# Substitutions in a minibinder against a pentapeptide repeat protein

The surface covered by this binder is a patch of loops on a pentapeptide repeat protein from Pelagomonadales. Charged side chains lie among small residues, a phenylalanine and a valine. The binder is a helical miniprotein of 69 residues. All structures and binding outcomes here are computed, not measured.

Target sequence, possibly one domain of the protein: MLALLCLSALKEEATGLRPVCSRVEALRGLAAWSSMAVTSRAMAVSGGGKDYAGATIAGEDFSNGQYANKDFSGVDAAGTNFKNSKLRGARFFKADVAGADFSGSDLTAASFEGANLDGTKLTGSVCEGSAFSQTLETVGDISQVDFTDAVIRQDINRRLCERSDAKGVNPTTGVSTRDSLFCPD

Starting binder: DRLKEKLRNRAIKAVANALNDEQREEFLHLIYGARTDEEFARVYREYVAKVPSEADRVEPMAMLAAYLQ

Backbone model:
Amino acid sequence: MLALLCLSALKEEATGLRPVCSRVEALRGLAAWSSMAVTSRAMAVSGGGKDYAGATIAGEDFSNGQYANKDFSGVDAAGTNFKNSKLRGARFFKADVAGADFSGSDLTAASFEGANLDGTKLTGSVCEGSAFSQTLETVGDISQVDFTDAVIRQDINRRLCERSDAKGVNPTTGVSTRDSLFCPD
Amino acid sequence: DRLKEKLRNRAIKAVANALNDEQREEFLHLIYGARTDEEFARVYREYVAKVPSEADRVEPMAMLAAYLQ
Repeated sequence: MLALLCLSALKEEATGLRPVCSRVEALRGLAAWSSMAVTSRAMAVSGGGKDYAGATIAGEDFSNGQYANKDFSGVDAAGTNFKNSKLRGARFFKADVAGADFSGSDLTAASFEGANLDGTKLTGSVCEGSAFSQTLETVGDISQVDFTDAVIRQDINRRLCERSDAKGVNPTTGVSTRDSLFCPD
Repeated sequence: DRLKEKLRNRAIKAVANALNDEQREEFLHLIYGARTDEEFARVYREYVAKVPSEADRVEPMAMLAAYLQ
């Protein structure tokens, strides 16, 4: 059991630790493994240069991650899971994020200029100060989104307010989606 | 700081709202990629110069000054 936990600790854990035999300590292996696995994955994809620009990550799991200020320009992220991720200042210029799931994510000051947002879920995300182009018109879900100070063309904003899912309150900020878009009621 | 973020966003909107669609897209791509106040100011001034009316440049430049303080 302890030897197995030590070997397991080299593979996964919940606390951001590498798989080291620190059984703290009976449970250290499991904790170390999960944390280190997540950290290693993030480090592997967040190298220098363009970060994720032009990468193919379609359908992959990027949930619960730390991606502040990362460059995802031109990425193929169709159907990618970004749930509950920290994406403050992340850039998705001309990215393909069709059907991607950003539910509950922090997208503060993120930009989606020219991104394919067809069917993309923004449910409950914080989009304060984010930038969007006309491609936002085909987004899949905007319920509970906080669009405070978002840069959206007025005609696009008006159409968003006509959607049946322009509703709810952001669970993180407490801001009404309709209020954040200045929707008439 | 929260105030500085709000000043940044107000400054960006002032220019974006005064540009045509093509310039707006270029501006937003570059300004959201700016990593330093120097880079922000350089991009910002470049696009303020593209705003057609001199009267419409006054407010954006005042907002830039407020942001940089």

At the start, binder helix 1 offers E5 to target R88 and lays K13 against target D149 and V151. Helix 2 presents D21, L28, H29 and Y32, and R35 follows in a loop. Residues belong to the binder unless marked as the target's. Each mutant is made from the running best, initially the starting binder.

## 1. D21I+E25A

There is reason to expect that D21I+E25A makes binding to the target much weaker. In helix 2, D21 forms a salt bridge with target R153, while E25 only grazes target E113. The mutant cannot be placed reliably on the target. Isoleucine has no charge to offer an arginine, a plausible cause, although E25A may share the blame.

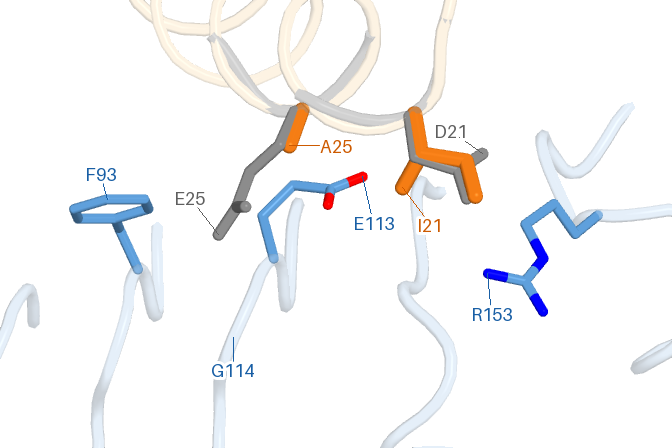
E25A and D21I, laid onto the earlier pose near target F93, E113, G114 and R153, with old side chains gray, new ones orange and target residues blue. Each close-up shows one of several predicted models, with close polar atoms joined by dashes; some don't hold up in repeat predictions, and the text doesn't count them.

## 2. H29W+G33W

The likely effect of H29W+G33W is that binding gets weaker. H29 rests on target F93, and W29 reaches target K94 as well. G33, also in helix 2, hardly meets target R91, whereas W33 lies against target D71, R91 and F93. The extra contact brings no benefit, perhaps because the bulky rings crowd polar groups or because R2 now sits near the like charge of target R88.

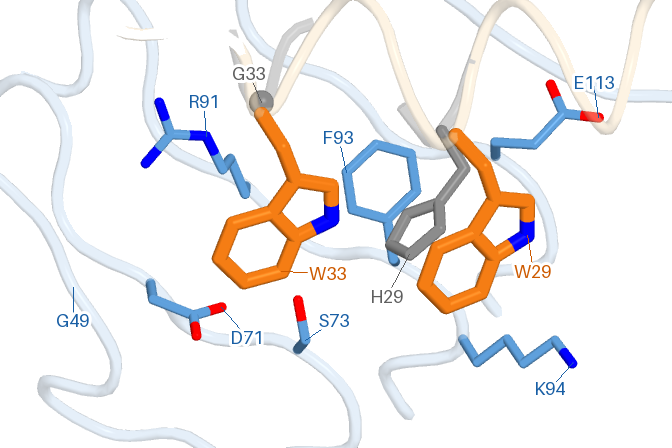
G33W and H29W near target D71, R91, F93 and K94.

## 3. Y32A

The binder with Y32A is predicted to be a far weaker hit than the running best. Y32, in helix 2, lies across target A109, S111 and A131 and hydrogen bonds to the backbone of target G129. With alanine, no dependable pose emerges. This lone substitution suggests that tyrosine is an anchor, its ring covering small residues and its hydroxyl able to reach the backbone.

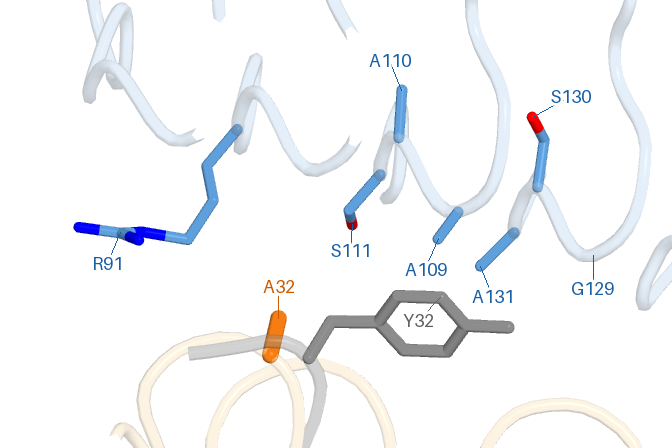
Y32A near target A109, S111, G129 and A131.

## 4. H29M+Y32N

The H29M+Y32N variant is set against the running best, and its predicted binding is far inferior. It gives up the rings that meet target F93 and the patch around target A109, and its placement becomes uncertain. Asparagine can hydrogen bond but lacks tyrosine's reach and broad face. Given Y32A, that loss could be enough, leaving H29M unresolved.

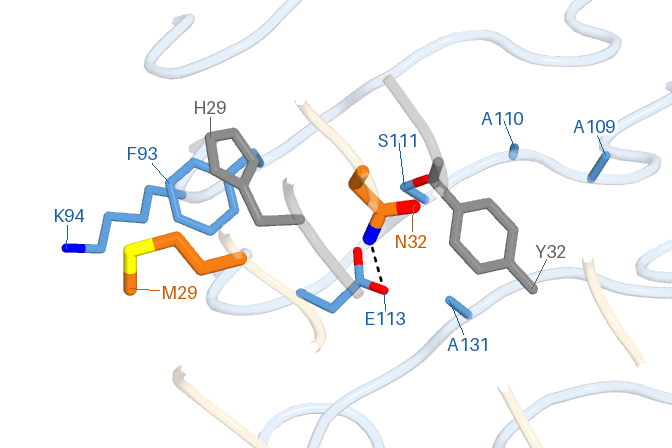
Y32N and H29M near target F93, A109, S111 and A131.

## 5. K13E+G33P

For K13E+G33P, predicted binding moves sharply downward. K13 lies against target D149 and V151, and G33 is at the fringe of target R91. No convincing complex results. Glutamate would bring negative charge beside target D149, and proline could distort helix 2 right next to Y32. Either could account for the drop.

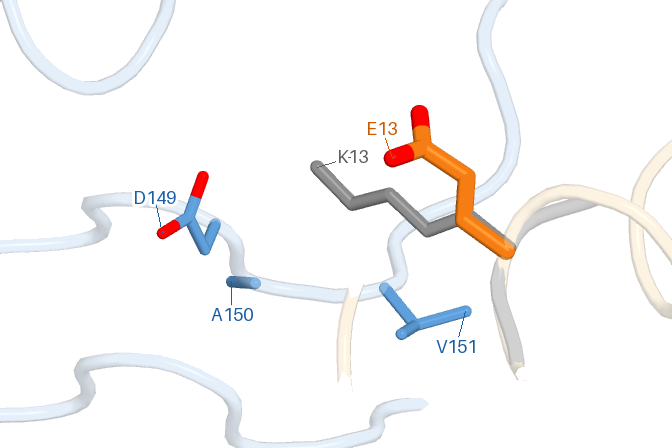
K13E, laid onto the earlier pose near target D149, A150 and V151.

## 6. E5D+D21W

There is reason to expect that E5D+D21W weakens binding greatly. E5 and D21 form salt bridges with target R88 and R153, respectively, and the mutant has no trustworthy pose. Aspartate keeps the charge but shortens the reach, while tryptophan removes the charge altogether. As in mutant 1, losing D21 accompanies a large drop, though it is not isolated.

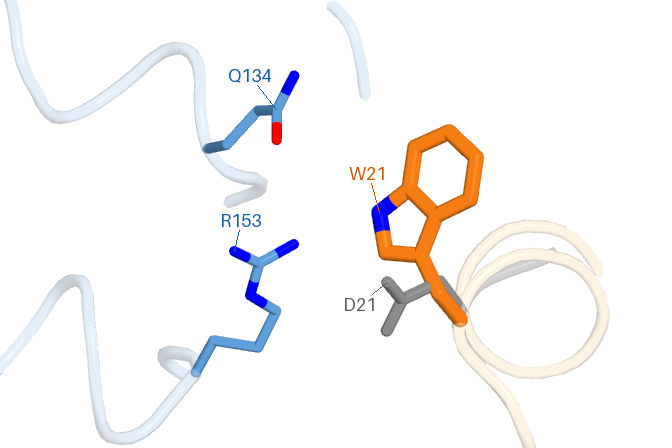
D21W, laid onto the earlier pose near target Q134 and R153.

## 7. N17L+Y47F

The likely effect of N17L+Y47F is that binding gets much stronger. N17, in helix 1, has no lasting contact, while L17 brushes target V151 and I152. Position 47, in helix 3, makes no steady contact with either side chain. K13 gains contact with target A150, and A16 with target V151. Helix 1 may be seated better, but the credit cannot be divided. Both substitutions enter the running best.

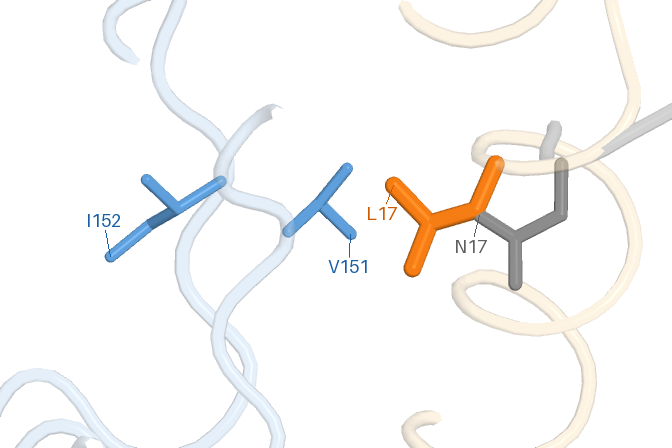
N17L near target V151 and I152.

## 8. R10Y+R35K

The binder with R10Y+R35K is predicted to be a far weaker hit than the running best. R10, in helix 1, now lies against target D149 and forms a salt bridge with it. R35 sits near the like charge of target R91. The mutant finds no reliable position. Since lysine preserves the charge at 35, the lost bridge is the more natural suspect.

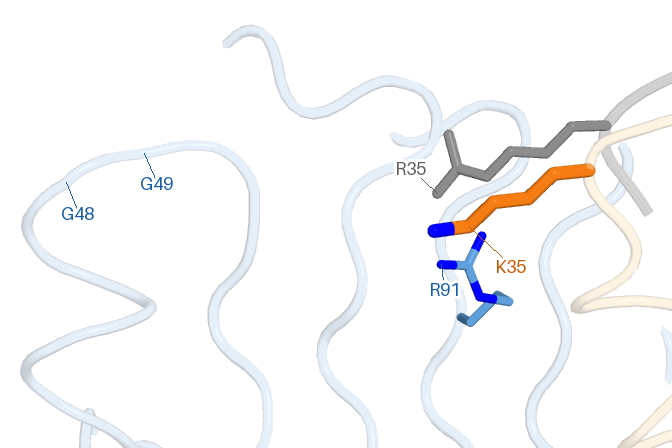
R35K near target G48, G49 and R91.

## 9. K13D+E25K

Set against the running best, the K13D+E25K variant is far inferior in predicted binding. K13 contacts target D149, A150 and V151 and hydrogen bonds to the backbone of target A150. E25 meets target E113 and forms a salt bridge with target K94. With both charges reversed, the pose is unresolved. Each could face repulsion, D13 from target D149 and K25 from target K94.

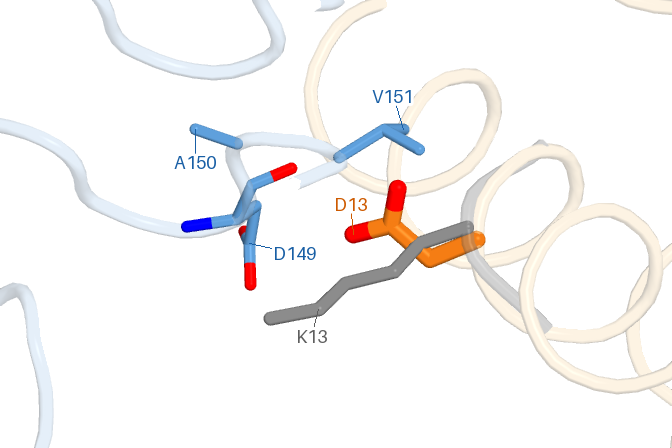
K13D, laid onto the earlier pose near target D149, A150 and V151.

## 10. K6L+R35D

With K6L+R35D, predicted binding turns steeply downward. K6, in helix 1, forms a salt bridge with target E128, whereas leucine only skims target E128 and D149. D35 removes the like-charge pairing with target R91 but scarcely reaches that residue. A16 also loses target V151. Any relief at 35 seems too small to offset the lost bridge, though the effects are not separated.

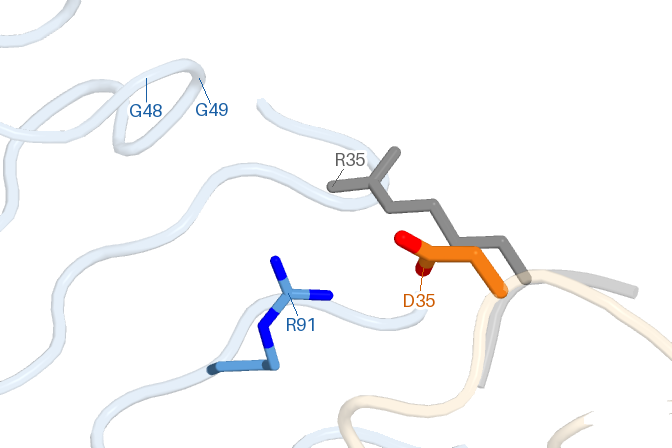
R35D near target G48, G49 and R91.

## 11. N9F+E54A

There is reason to expect that N9F+E54A makes binding stronger. N9, in helix 1, meets only target G129, while F9 spreads over target T108, A109, E128, G129 and D149. Position 54, in helix 4, has no steady contact before or after. The pose shifts and A16 leaves target V151. A flat ring plausibly suits these small residues and the stems of the acidic ones, although E54A may contribute. Both substitutions are carried forward.

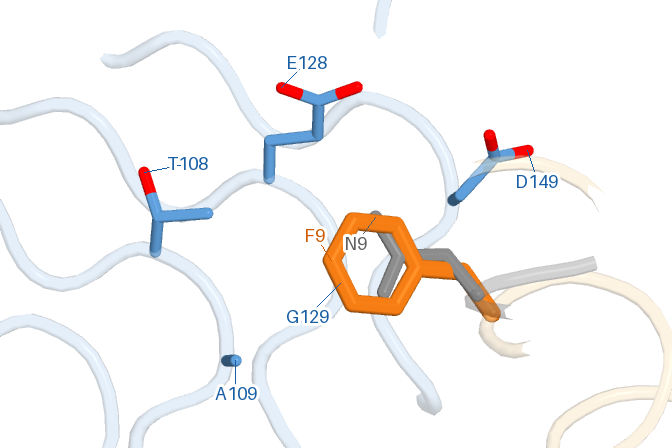
N9F near target T108, A109, E128, G129 and D149.

## 12. F9T+L17V

The likely effect of F9T+L17V is that binding gets much weaker. Of the ring's contacts, T9 retains only target G129 and D149. V17 loses leucine's light touch on target V151, I152 and R153, and the pose moves. Lost coverage at 9 is the likelier cause, though both new residues are also β-branched and less suited to a helix.

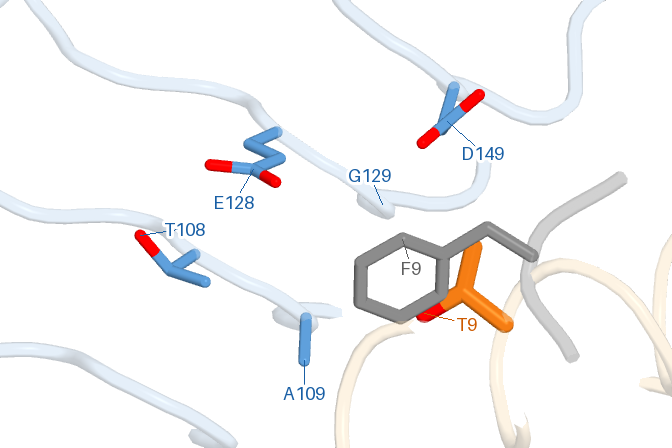
F9T near target T108, A109, E128, G129 and D149.

## 13. R2E+L17S

The binder with R2E+L17S is predicted to be a hit comparable to the running best, which stays in place. R2, in helix 1, loses a salt bridge with target E128, and S17 makes no steady contact. The pose shifts, and K13 loses its hydrogen bond to target A150. These interactions appear dispensable, which points further toward F9T in mutant 12.

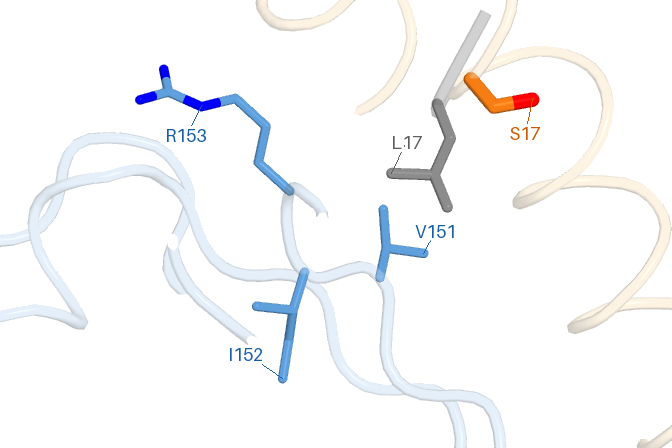
L17S near target V151, I152 and R153.

## 14. E25W

Compared with the running best, the E25W variant has inferior predicted binding. E25 pairs with target K94 while lying against the like-charged target E113. Tryptophan instead contacts target E113, G114 and S133, and the binder adopts a different pose. The salt bridge, or the pose that glutamate permits, seems worth more than the added bulk.

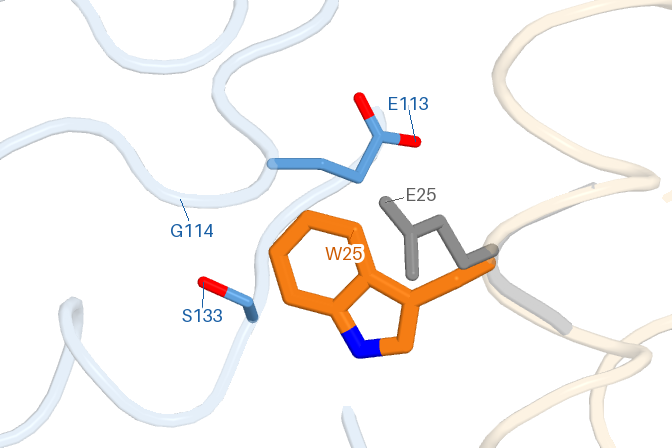
E25W near target E113, G114 and S133, with the old binder laid onto the new pose.

## 15. R2E+L17R

For R2E+L17R, predicted binding moves in neither direction, and the running best stands. The bridge to target E128 from position 2 is again lost, and R17 finds no lasting partner. As the pose shifts, K13 lets go of target A150. With both serine and arginine tolerated at 17 alongside R2E, leucine's own contacts look like a poor explanation for the gain in mutant 7.

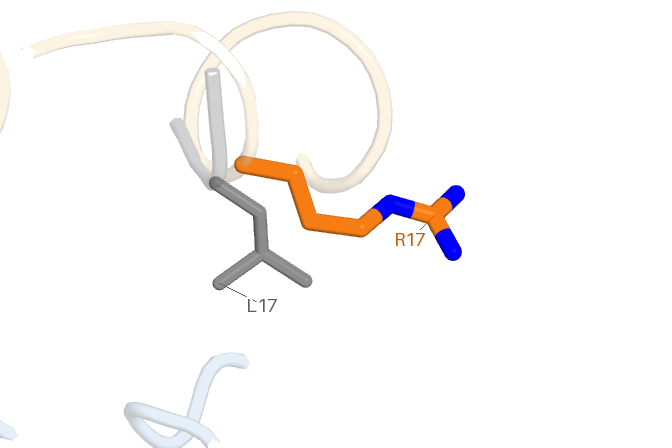
L17R, with the old binder laid onto the new pose and no target residue close enough to draw.

## 16. L30E

There is reason to expect that L30E makes binding stronger. Position 30, in helix 2, has no steady target contact as leucine or glutamate. The pose shifts and K13 loses contact with target D149. The contacts do not explain the gain, although a longer-range attraction to the target's basic residues is conceivable. L30E joins the running best.

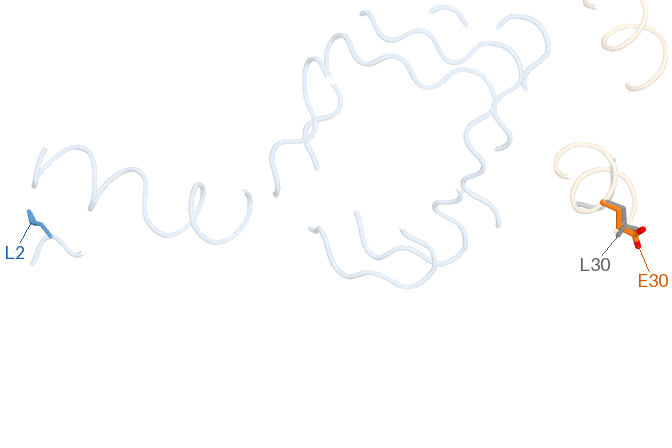
L30E near target L2.

## 17. R2T+E5T

The likely effect of R2T+E5T is that binding gets weaker. T2 gives up the salt bridge with target E128. T5 only grazes target R88, losing that bridge while also removing a like charge near target E128. Because the mutants carrying R2E hold level, the loss of E5 is the more probable cause.

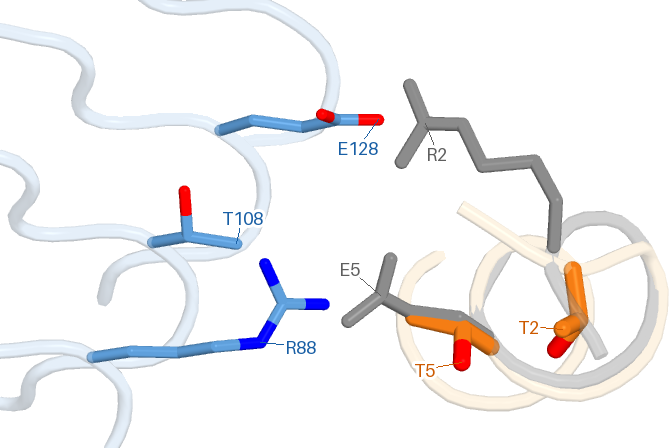
E5T and R2T near target R88, T108 and E128.

## The resulting design and what the target wants

The overall best is mutant 16, which carries N9F+N17L+L30E+Y47F+E54A. Its predicted binding is far better than that of the start, and its interface is modelled with confidence.

Final binder: DRLKEKLRFRAIKAVALALNDEQREEFLHEIYGARTDEEFARVYREFVAKVPSAADRVEPMAMLAAYLQ

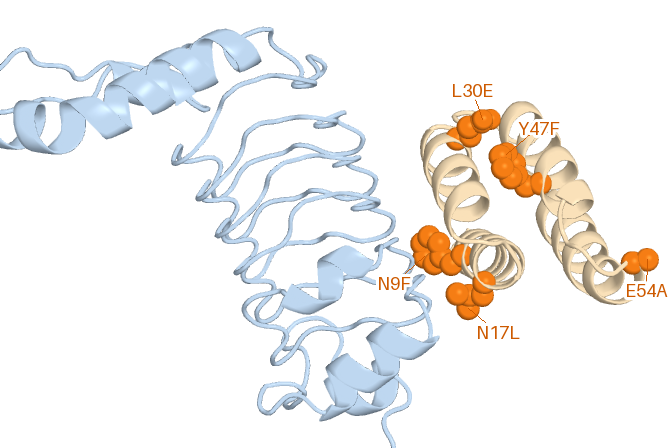
The final complex, with the target pale blue, the binder pale orange and side chains that differ from the start as orange spheres.

The predictions favor aromatic rings over the target's small loop residues. Tyrosine at 32 covers target A109, A110, S111 and A131 and hydrogen bonds to the backbone of target G129, while phenylalanine at 9 covers the neighboring patch around target T108. H29 on target F93 and L28 on target A131 and V151 extend the packing, though L28 is untested.

Around the rings, the predictions favor matched charges: acidic side chains at 5, 21 and 25 for target R88, R153 and K94, and basic ones at 6 and 10 for target E128 and D149. Lysine at 13 rests on target V151. Most of this evidence comes from paired substitutions, so individual shares are uncertain. Positions 2 and 17 look permissive. E30 is favored without any steady contact, and F47 and A54 are kept without individual evidence.

The predictions argue against shrinking the rings at 9 and 32, placing an acid at 13, or removing the favored charges. Tryptophan at 25, or at 29 and 33 together, is also disfavored even though it reaches new target residues, and proline at 33 is suspect.